# Designing a minibinder for a bee dehydrogenase-like protein

Target sequence: MVGLMAKNKPDSNQQRGVIINLSSMMAYEPPPGLVAYGATKSAVSGMTIPLARGLASQGIRVITICPGYIDSPMTALHKEEERKRWIAMKLTPKRYGTCEEVAHLIQACIENPLINGENIRIDMGYRYNQEGDSQGHSKR

Starting binder sequence: SKKTRIKLIIETPDGEVKEFDNVDWEELRKIVAEAILNAAGKPSPDLEDRIRALEKAAKVIREDDDDDDDDDDDYIRIRAHIILF

In silico complex, binder last:
Amino acid sequence: MVGLMAKNKPDSNQQRGVIINLSSMMAYEPPPGLVAYGATKSAVSGMTIPLARGLASQGIRVITICPGYIDSPMTALHKEEERKRWIAMKLTPKRYGTCEEVAHLIQACIENPLINGENIRIDMGYRYNQEGDSQGHSKR
Amino acid sequence: SKKTRIKLIIETPDGEVKEFDNVDWEELRKIVAEAILNAAGKPSPDLEDRIRALEKAAKVIREDDDDDDDDDDDYIRIRAHIILF
């Protein structure tokens, strides 16, 4: 039985490692057209706490990162009016994020054992506003 | 002061696994940023497969073998698994 224990020794802070899941702010802010996508990202974010609880005795932390709109080849296809619409739903700063900014948070989560069992939104305070979405705005 | 060495495992949305040994913090940021950029817009297949990736990641951290257990006194060693959903 002793030889079946994990071979990776915990460090001086009882840590063996960390699991980082990348989800999306769409776990929290899905527009009407993203029912399945939003549900999928919510399921990913929903796993964080039970995984963190189940792995705690082994010194393994679990954190889920939920980014907002990030500059990428995919989002570069967004038309300027679409970009302005999504940026207006952020608090500050009024721009898309960068992959480097998300990686910076991931490094902090790896370094700091105080962070565990959390879903962390990194989306500049984005809150979907249906009245600001011309496709979601319904006049009766 | 002690330098940090990271064993970094990244699982992409399509389930491909990439491993990086002896990574420092600056390299980690660059690798992770590039992995996020490359994953943008790619479909993430079956949620069940992604849950299995999480379970596998936990097992690898617990069962990984350090062949050099007695010779790591000068380094802080960290294992990180990043799963891009």
């Amino acid at each position: 039985m002793v030889g079946l224990m994990a071979k990776n020794k915990p460090d001086s802070n009882q840590q063996r490692g960390v699991i980082i899941n990348l989800s999306s702010m769409m776990a929290y802010e899905p527009p009407p057209g993203l029912v399945a996508y939003g549900a999928t990202k919510s399921a990913v974010s929903g796993m964080t706490i039970p995984l963190a609880r189940g792995l705690a005795s082994q010194g393994i932390r679990v954190i889920t990162i939920c980014p907002g709109y990030i500059d990428s080849p995919m989002t570069a296809l967004h038309k300027e009016e679409e970009r302005k619409r999504w940026i207006a739903m952020k608090l500050t700063p009024k721009r898309y994020g960068t992959c480097e900014e998300v990686a910076h948070l991931i490094q902090a989560c790896i370094e700091n054992p105080l962070i565990n069992g959390e879903n962390i939104r990194i989306d500049m305070g984005y809150r979907y506003n249906q009245e600001g979405d011309s496709q979601g705005h319904s006049k009766r | 002061s002690k330098k940090t060495r990271i064993k970094l495992i990244i699982e992409t949305p399509d389930g491909e696994v990439k491993e990086f040994d002896n990574v420092d913090w600056e390299e980690l940021r660059k690798i992770v940023a590039e992995a996020i950029l490359n994953a943008a817009g790619k479909p993430s297949p079956d949620l069940e497969d992604r849950i299995r990736a999480l379970e596998k990641a936990a097992k690898v951290i617990r069962e990984d073998d350090d062949d050099d257990d007695d010779d790591d006194d000068d380094y802080i060693r960290i294992r990180a698994h990043i799963i891009l959903f």

The target is 3-hydroxyacyl-CoA dehydrogenase type-2-like from bees (Anthophila), and the 85-residue minibinder meets it in three places. Binder helix 1 lies along the target helix that runs through Cys99 to Glu111. Helix 2 covers target Met47, Leu51 and Leu55. Strand 3 and the binder's last residue pair, backbone to backbone, with the target strand at Val18, Ile20 and Leu22.

All structures and binding outcomes here are computed predictions, not measurements. Each variant is built from and compared with the reference, the best design so far, which at first is the starting binder. Target residues are marked as such, and all others belong to the binder.

## Helix 1 and the strands

Q: What do Arg29→Gly in helix 1 and Ile78→Phe in strand 3 do together?

A: The variant ranks lower, so neither is kept. Arg29 lies against target Gln107 and hydrogen-bonds to it, whereas glycine hardly reaches the surface. Phe78 adds packing with target Arg16, Gly17 and Val18, but farther along the strand Ile82 loses target Ile20. The missing hydrogen bond and glycine's tendency to loosen helices are plausible causes, though the new ring may share the blame.

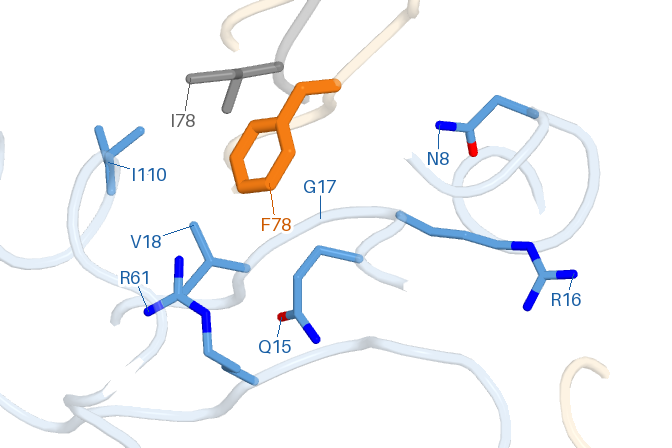
Ile78→Phe near target Arg16, Gly17, Val18 and Ile110, with the old side chain gray, the new one orange and target residues blue. Each close-up shows one of several predicted models, with close polar atoms joined by dashes; the text counts only contacts that most of the models share.

Q: How does Asn22→Gly in strand 2 fare with Arg79→Lys in strand 3?

A: The rank is essentially unchanged, and the reference stays. Binder position 22 has no lasting contact either way. Lys79 keeps the backbone pairing with target Val18, which needs no particular side chain, and adds a contact with target Asn8.

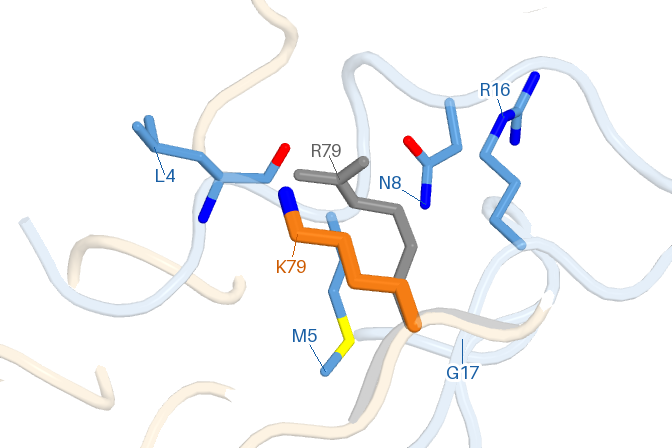
Arg79→Lys beside target Asn8, Arg16 and Gly17.

Q: What follows from Trp25→Thr and Ala33→His, both in helix 1?

A: This pair ranks lower and is dropped. The broad ring of Trp25 spans target Gln107, Ile110 and Glu111, while threonine reaches only the first of these. His33 keeps alanine's contact with target Cys99 but loses target Glu100. Reduced coverage of the target helix probably matters, although the two effects cannot be separated.

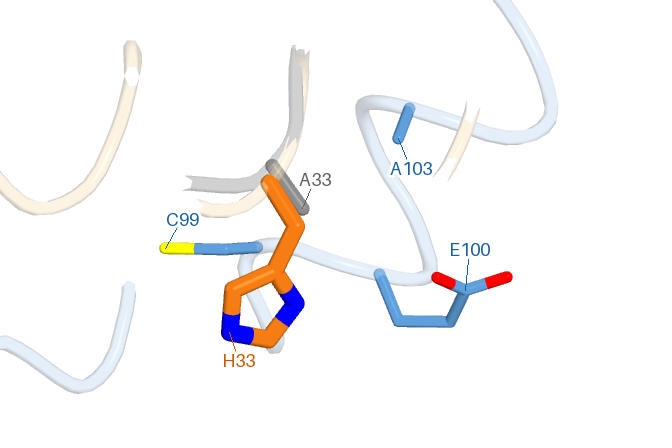
Ala33→His facing target Cys99, Glu100 and Ala103.

## Along helix 2

Q: Where do Leu54→Val and Arg62→Lys, both in helix 2, leave the design?

A: They leave it about level, so neither carries forward. Valine holds on to target Leu51 and trades target Met47 for target Ile19, one nonpolar neighbor for another. Lys62 loses arginine's hydrogen bond and most of its packing with target Gln58, which suggests that this bond is dispensable.

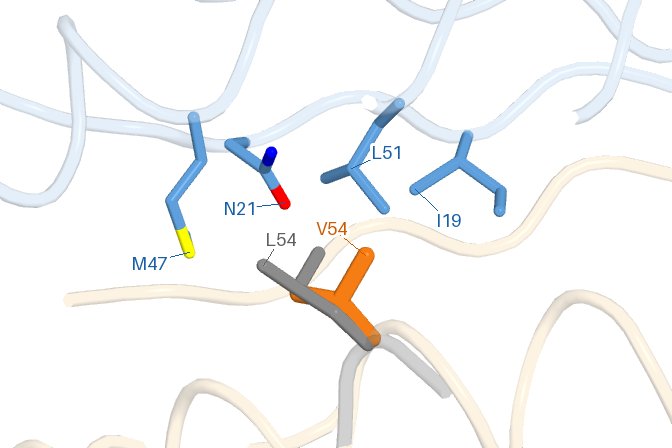
Leu54→Val among target Ile19, Asn21, Met47 and Leu51.

Q: What if neighboring helix 2 residues grow, through Ala57→Leu and Ala58→Ile?

A: The variant roughly ties with the reference, which is retained. Ala57 only brushes target Ile19, while Leu57 rests against target Val2 and Leu55. Ile58 keeps target Leu55 and adds target Leu51 and Gly54. This nonpolar patch accommodates larger hydrophobic groups without an evident gain in predicted binding.

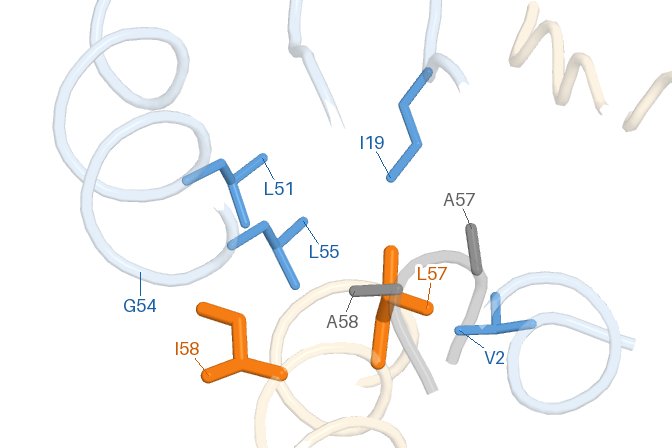
Ala57→Leu and Ala58→Ile near target Val2, Leu51 and Leu55, with the old binder overlaid on the new pose.

Q: How do Lys30→Phe in helix 1 and Ile61→Thr in helix 2 affect the rank?

A: It scarcely moves, and both are set aside. Position 30 has no steady partner before or after. Ile61 sits against target Arg16, Gly17 and Ile60 and bonds through its backbone to target Asn8, all of which Thr61 gives up. New packing elsewhere, including Leu54 with target Val2, may compensate.

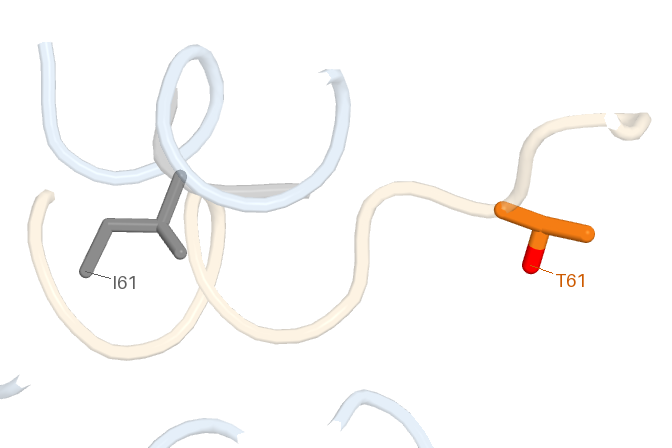
Ile61→Thr, with the old binder overlaid on the new pose and no target residue near enough to draw.

## The binder's last residue and both helices

Q: What comes of Glu63→Gly in helix 2 with Phe85→Tyr at the chain's end?

A: The ranking is much the same, so the reference stands. Position 63 only grazes the target in either form. Tyrosine preserves phenylalanine's packing with target Asn21 and Val44 and its backbone bonds to target Leu22 and Lys41. It adds a hydrogen bond to target Asn21, with no net benefit in this pair.

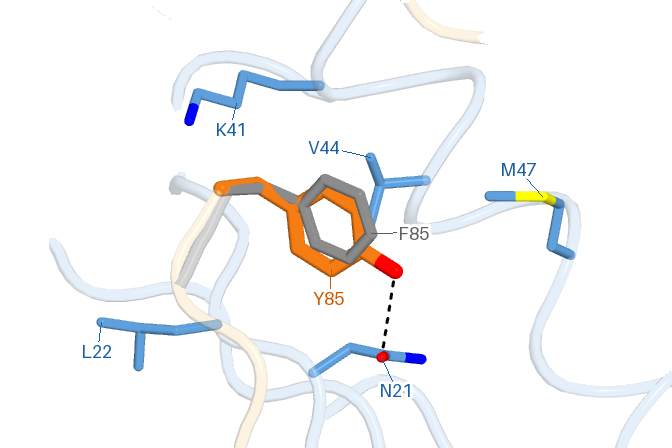
Phe85→Tyr beside target Asn21, Leu22, Lys41 and Val44.

Q: What happens when Ala33→Lys in helix 1 and Ile51→Asp in helix 2 introduce charges?

A: The variant ranks about even and is not adopted. Lys33 retains alanine's contacts with target Cys99 and Glu100 and forms a salt bridge with the latter. Asp51 largely abandons isoleucine's packing with target Met47. A favorable charge pair may be offsetting a lost hydrophobic contact.

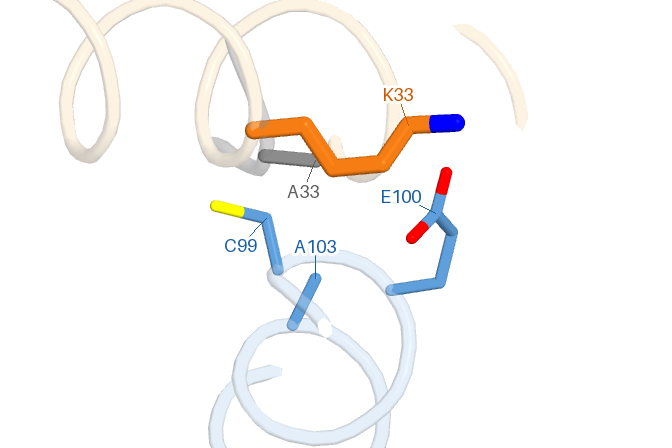
Ala33→Lys next to target Cys99, Glu100 and Ala103.

Q: How does the design respond to Leu37→Val in helix 1 and Glu63→Ala in helix 2?

A: Its rank holds roughly steady, leaving the reference in place. The shorter Val37 still meets target Pro73 and Cys99 but no longer target Ser72. Ala63 loses a faint touch on target Lys7. Neither lost contact appears important.

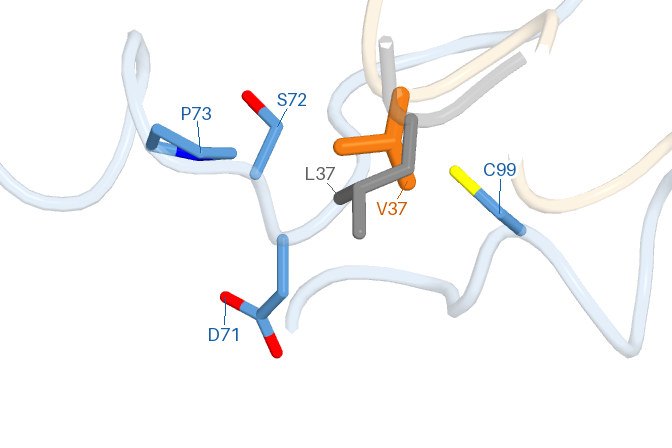
Leu37→Val near target Ser72, Pro73 and Cys99.

## Helix 2 and the target strand

Q: What is the effect of Leu54→Gln in helix 2 with Asp65→Val in the following loop?

A: The variant ranks higher and becomes the reference. Gln54 keeps leucine's contact with target Leu51, loses target Met47 and hydrogen-bonds to target Asn21. Glutamine plausibly suits this spot because its carbon stem can pack while its amide meets a polar partner. Val65, like aspartate, only skims target Lys7, but nearby Arg62 gains a backbone bond to target Asn8, so the loop substitution may also contribute.

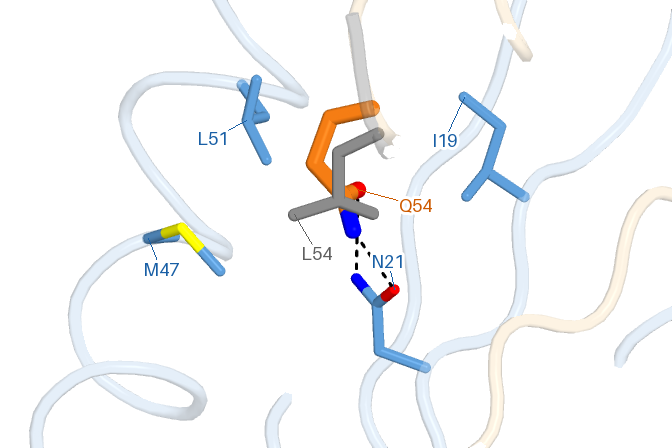
Leu54→Gln among target Ile19, Asn21, Met47 and Leu51.

Q: Where do Arg62→Leu in helix 2 and Phe85→Asn at the chain's end take the design?

A: It ranks higher, and both substitutions carry forward. Leu62 gives up hydrogen bonds to target Lys7, Asn8 and Gln58, but still lies against that glutamine and reaches the hydrophobic target Ile60. Asn85 keeps the packing with target Val44 and the pairing with target Leu22. In place of the ring's other packing, it hydrogen-bonds to target Asn21 and the backbone of target Leu22. Either chemical match could explain the gain.

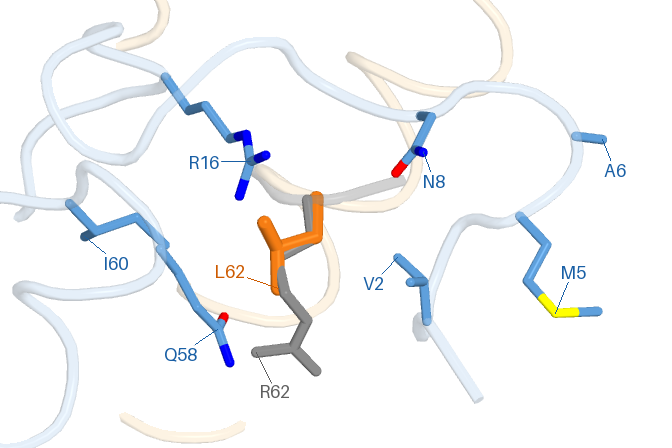
Arg62→Leu near target Asn8, Arg16, Gln58 and Ile60.

Q: How does Ala58→Lys in helix 2 combine with Leu84→Gln in strand 3?

A: The result ranks far lower and is discarded. In the reference, Ala58 rests on target Leu55 and Leu84 on target Leu22. The variant adopts a different pose, in which neither new residue has a lasting contact. Polar groups probably fit poorly against these leucines, though either substitution could be responsible.

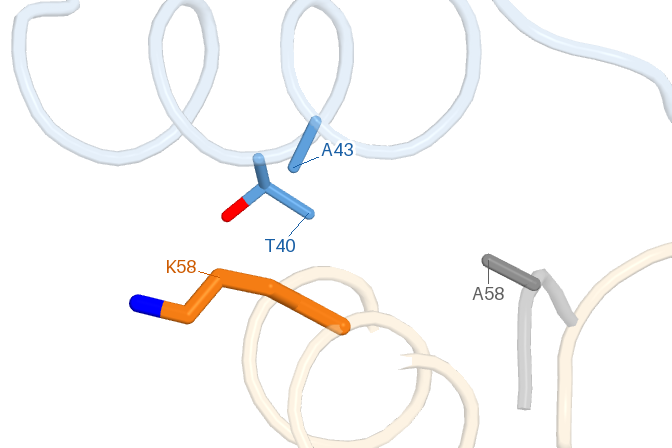
Ala58→Lys with target Thr40 and Ala43, the old binder overlaid on the new pose.

## Strand 3 and its surroundings

Q: What do the adjacent strand 3 substitutions Arg79→Ser and Ala80→Tyr produce?

A: They produce a design that ranks lower, so the reference remains. Ser79 preserves the pairing with target Val18, and Tyr80 touches that valine as well as alanine's partner, target Ile110. Ile61 and Leu62 gain contacts along the target loop from Ala6 to Asn8, while Val65 leaves target Arg16. These contacts do not clearly explain the decline.

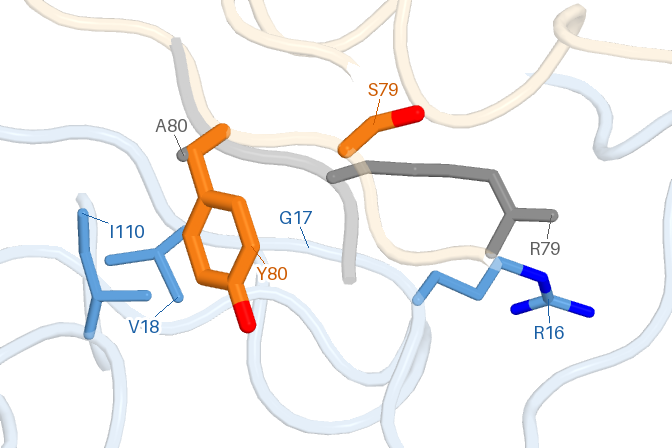
Arg79→Ser and Ala80→Tyr beside target Arg16, Gly17, Val18 and Ile110.

Q: What about Arg77→Val and His81→Phe, also in strand 3?

A: This variant ranks higher and takes over as the reference. Position 77 has no steady target contact either way, and Phe81 pairs with target Val18 and Ile20 through its backbone, just as histidine does. Ile61 and Leu62 gain the same loop contacts as in the previous, lower-ranked variant, so those alone are no explanation. Valine and phenylalanine both favor strands and may help steady this one.

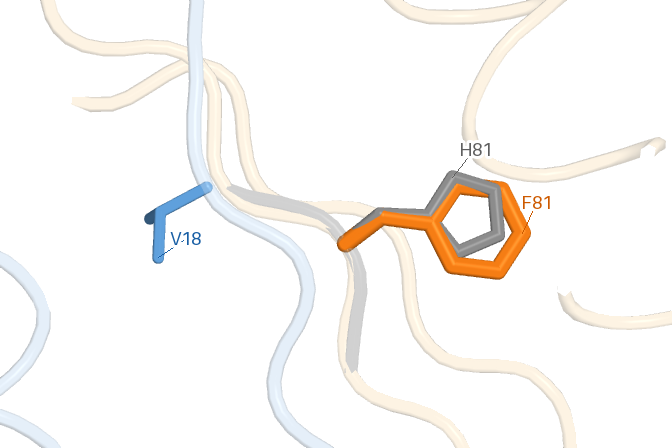
His81→Phe next to target Val18.

Q: How do Val65→Glu in the loop and Ile82→Val in strand 3 compare with the reference?

A: The two designs rank about equally, and the reference is kept. Glu65 still lies against target Lys7, and the smaller but still hydrophobic Val82 against target Ile20. Glu63 loses its packing with target Lys7, and Arg79 its bond to the backbone of target Arg16, at no apparent cost.

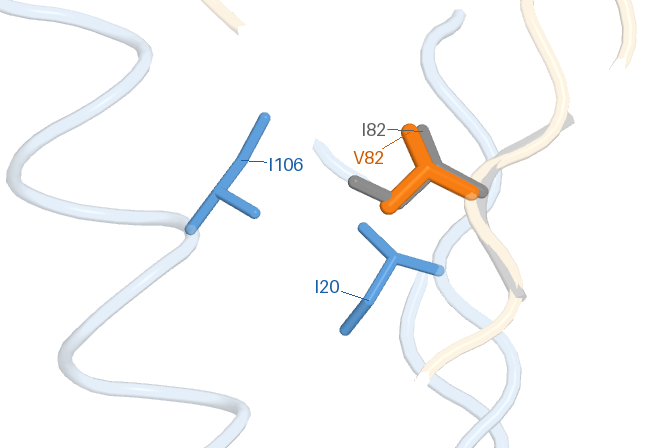
Ile82→Val near target Ile20 and Ile106.

Q: What results from Arg29→Glu in helix 1 and Phe81→Asp in strand 3?

A: The variant ranks far lower, and neither is retained. Glu29 shifts to target Ala103 and His104, losing arginine's hydrogen bond to target Gln107. Asp81 loses the backbone pairing with target Val18 and Ile20, and Arg79 lets go of target Asn8 and Arg16. Aspartate is a poor strand former and may unsettle the pairing, but the charge reversal in helix 1 could also contribute.

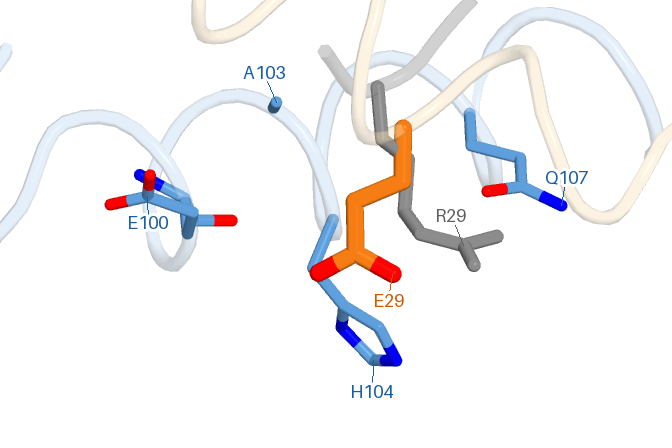
Arg29→Glu facing target Glu100, Ala103, His104 and Gln107.

## The whole interface

The best design overall carries Leu54→Gln, Arg62→Leu, Asp65→Val, Arg77→Val, His81→Phe and Phe85→Asn. It ranks far higher than the starting binder, and its interface is predicted with confidence.

Final binder sequence: SKKTRIKLIIETPDGEVKEFDNVDWEELRKIVAEAILNAAGKPSPDLEDRIRAQEKAAKVILEDVDDDDDDDDDYIVIRAFIILN

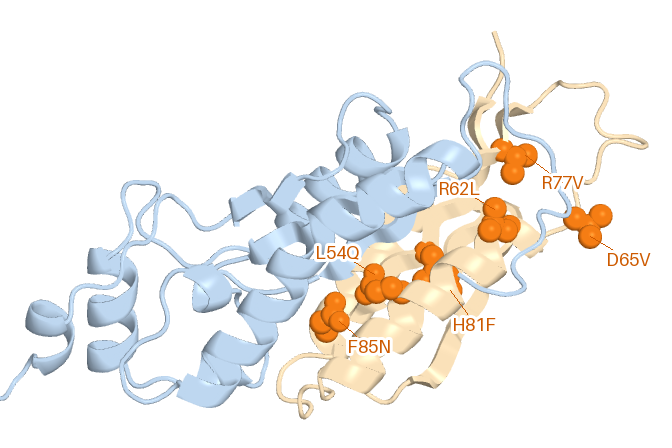
The final complex, with the target pale blue, the binder pale orange and side chains that differ from the start shown as orange spheres.

The predictions favor a binder that pairs positions 79 to 85 with the target strand and covers the neighboring helices. Strand-forming residues such as Val77 and Phe81 appear to suit strand 3, with hydrophobic side chains at 82 and 84 facing target Ile20 and Leu22. In helix 1, the favored arrangement has a large aromatic at 25 over target Ile110 and arginine at 29 reaching target Gln107. Leu28, Val32 and Ile36 add nonpolar packing, though no variant tests them.

Around target Asn21, the higher-ranked designs place amides at binder positions 54 and 85. They keep position 58 nonpolar against target Leu55 and put leucine at 62 against target Ile60. Because the substitutions come in pairs, each single-position preference is an inference.

The predictions argue against polar residues at 58 and 84 together, acids at 29 and 81 together, and the combinations that remove Trp25 or Arg29 or that pair Ser79 with a bulky Tyr80. They also give no reason to add bulk or a salt bridge for its own sake, since extra contacts often leave the rank where it is.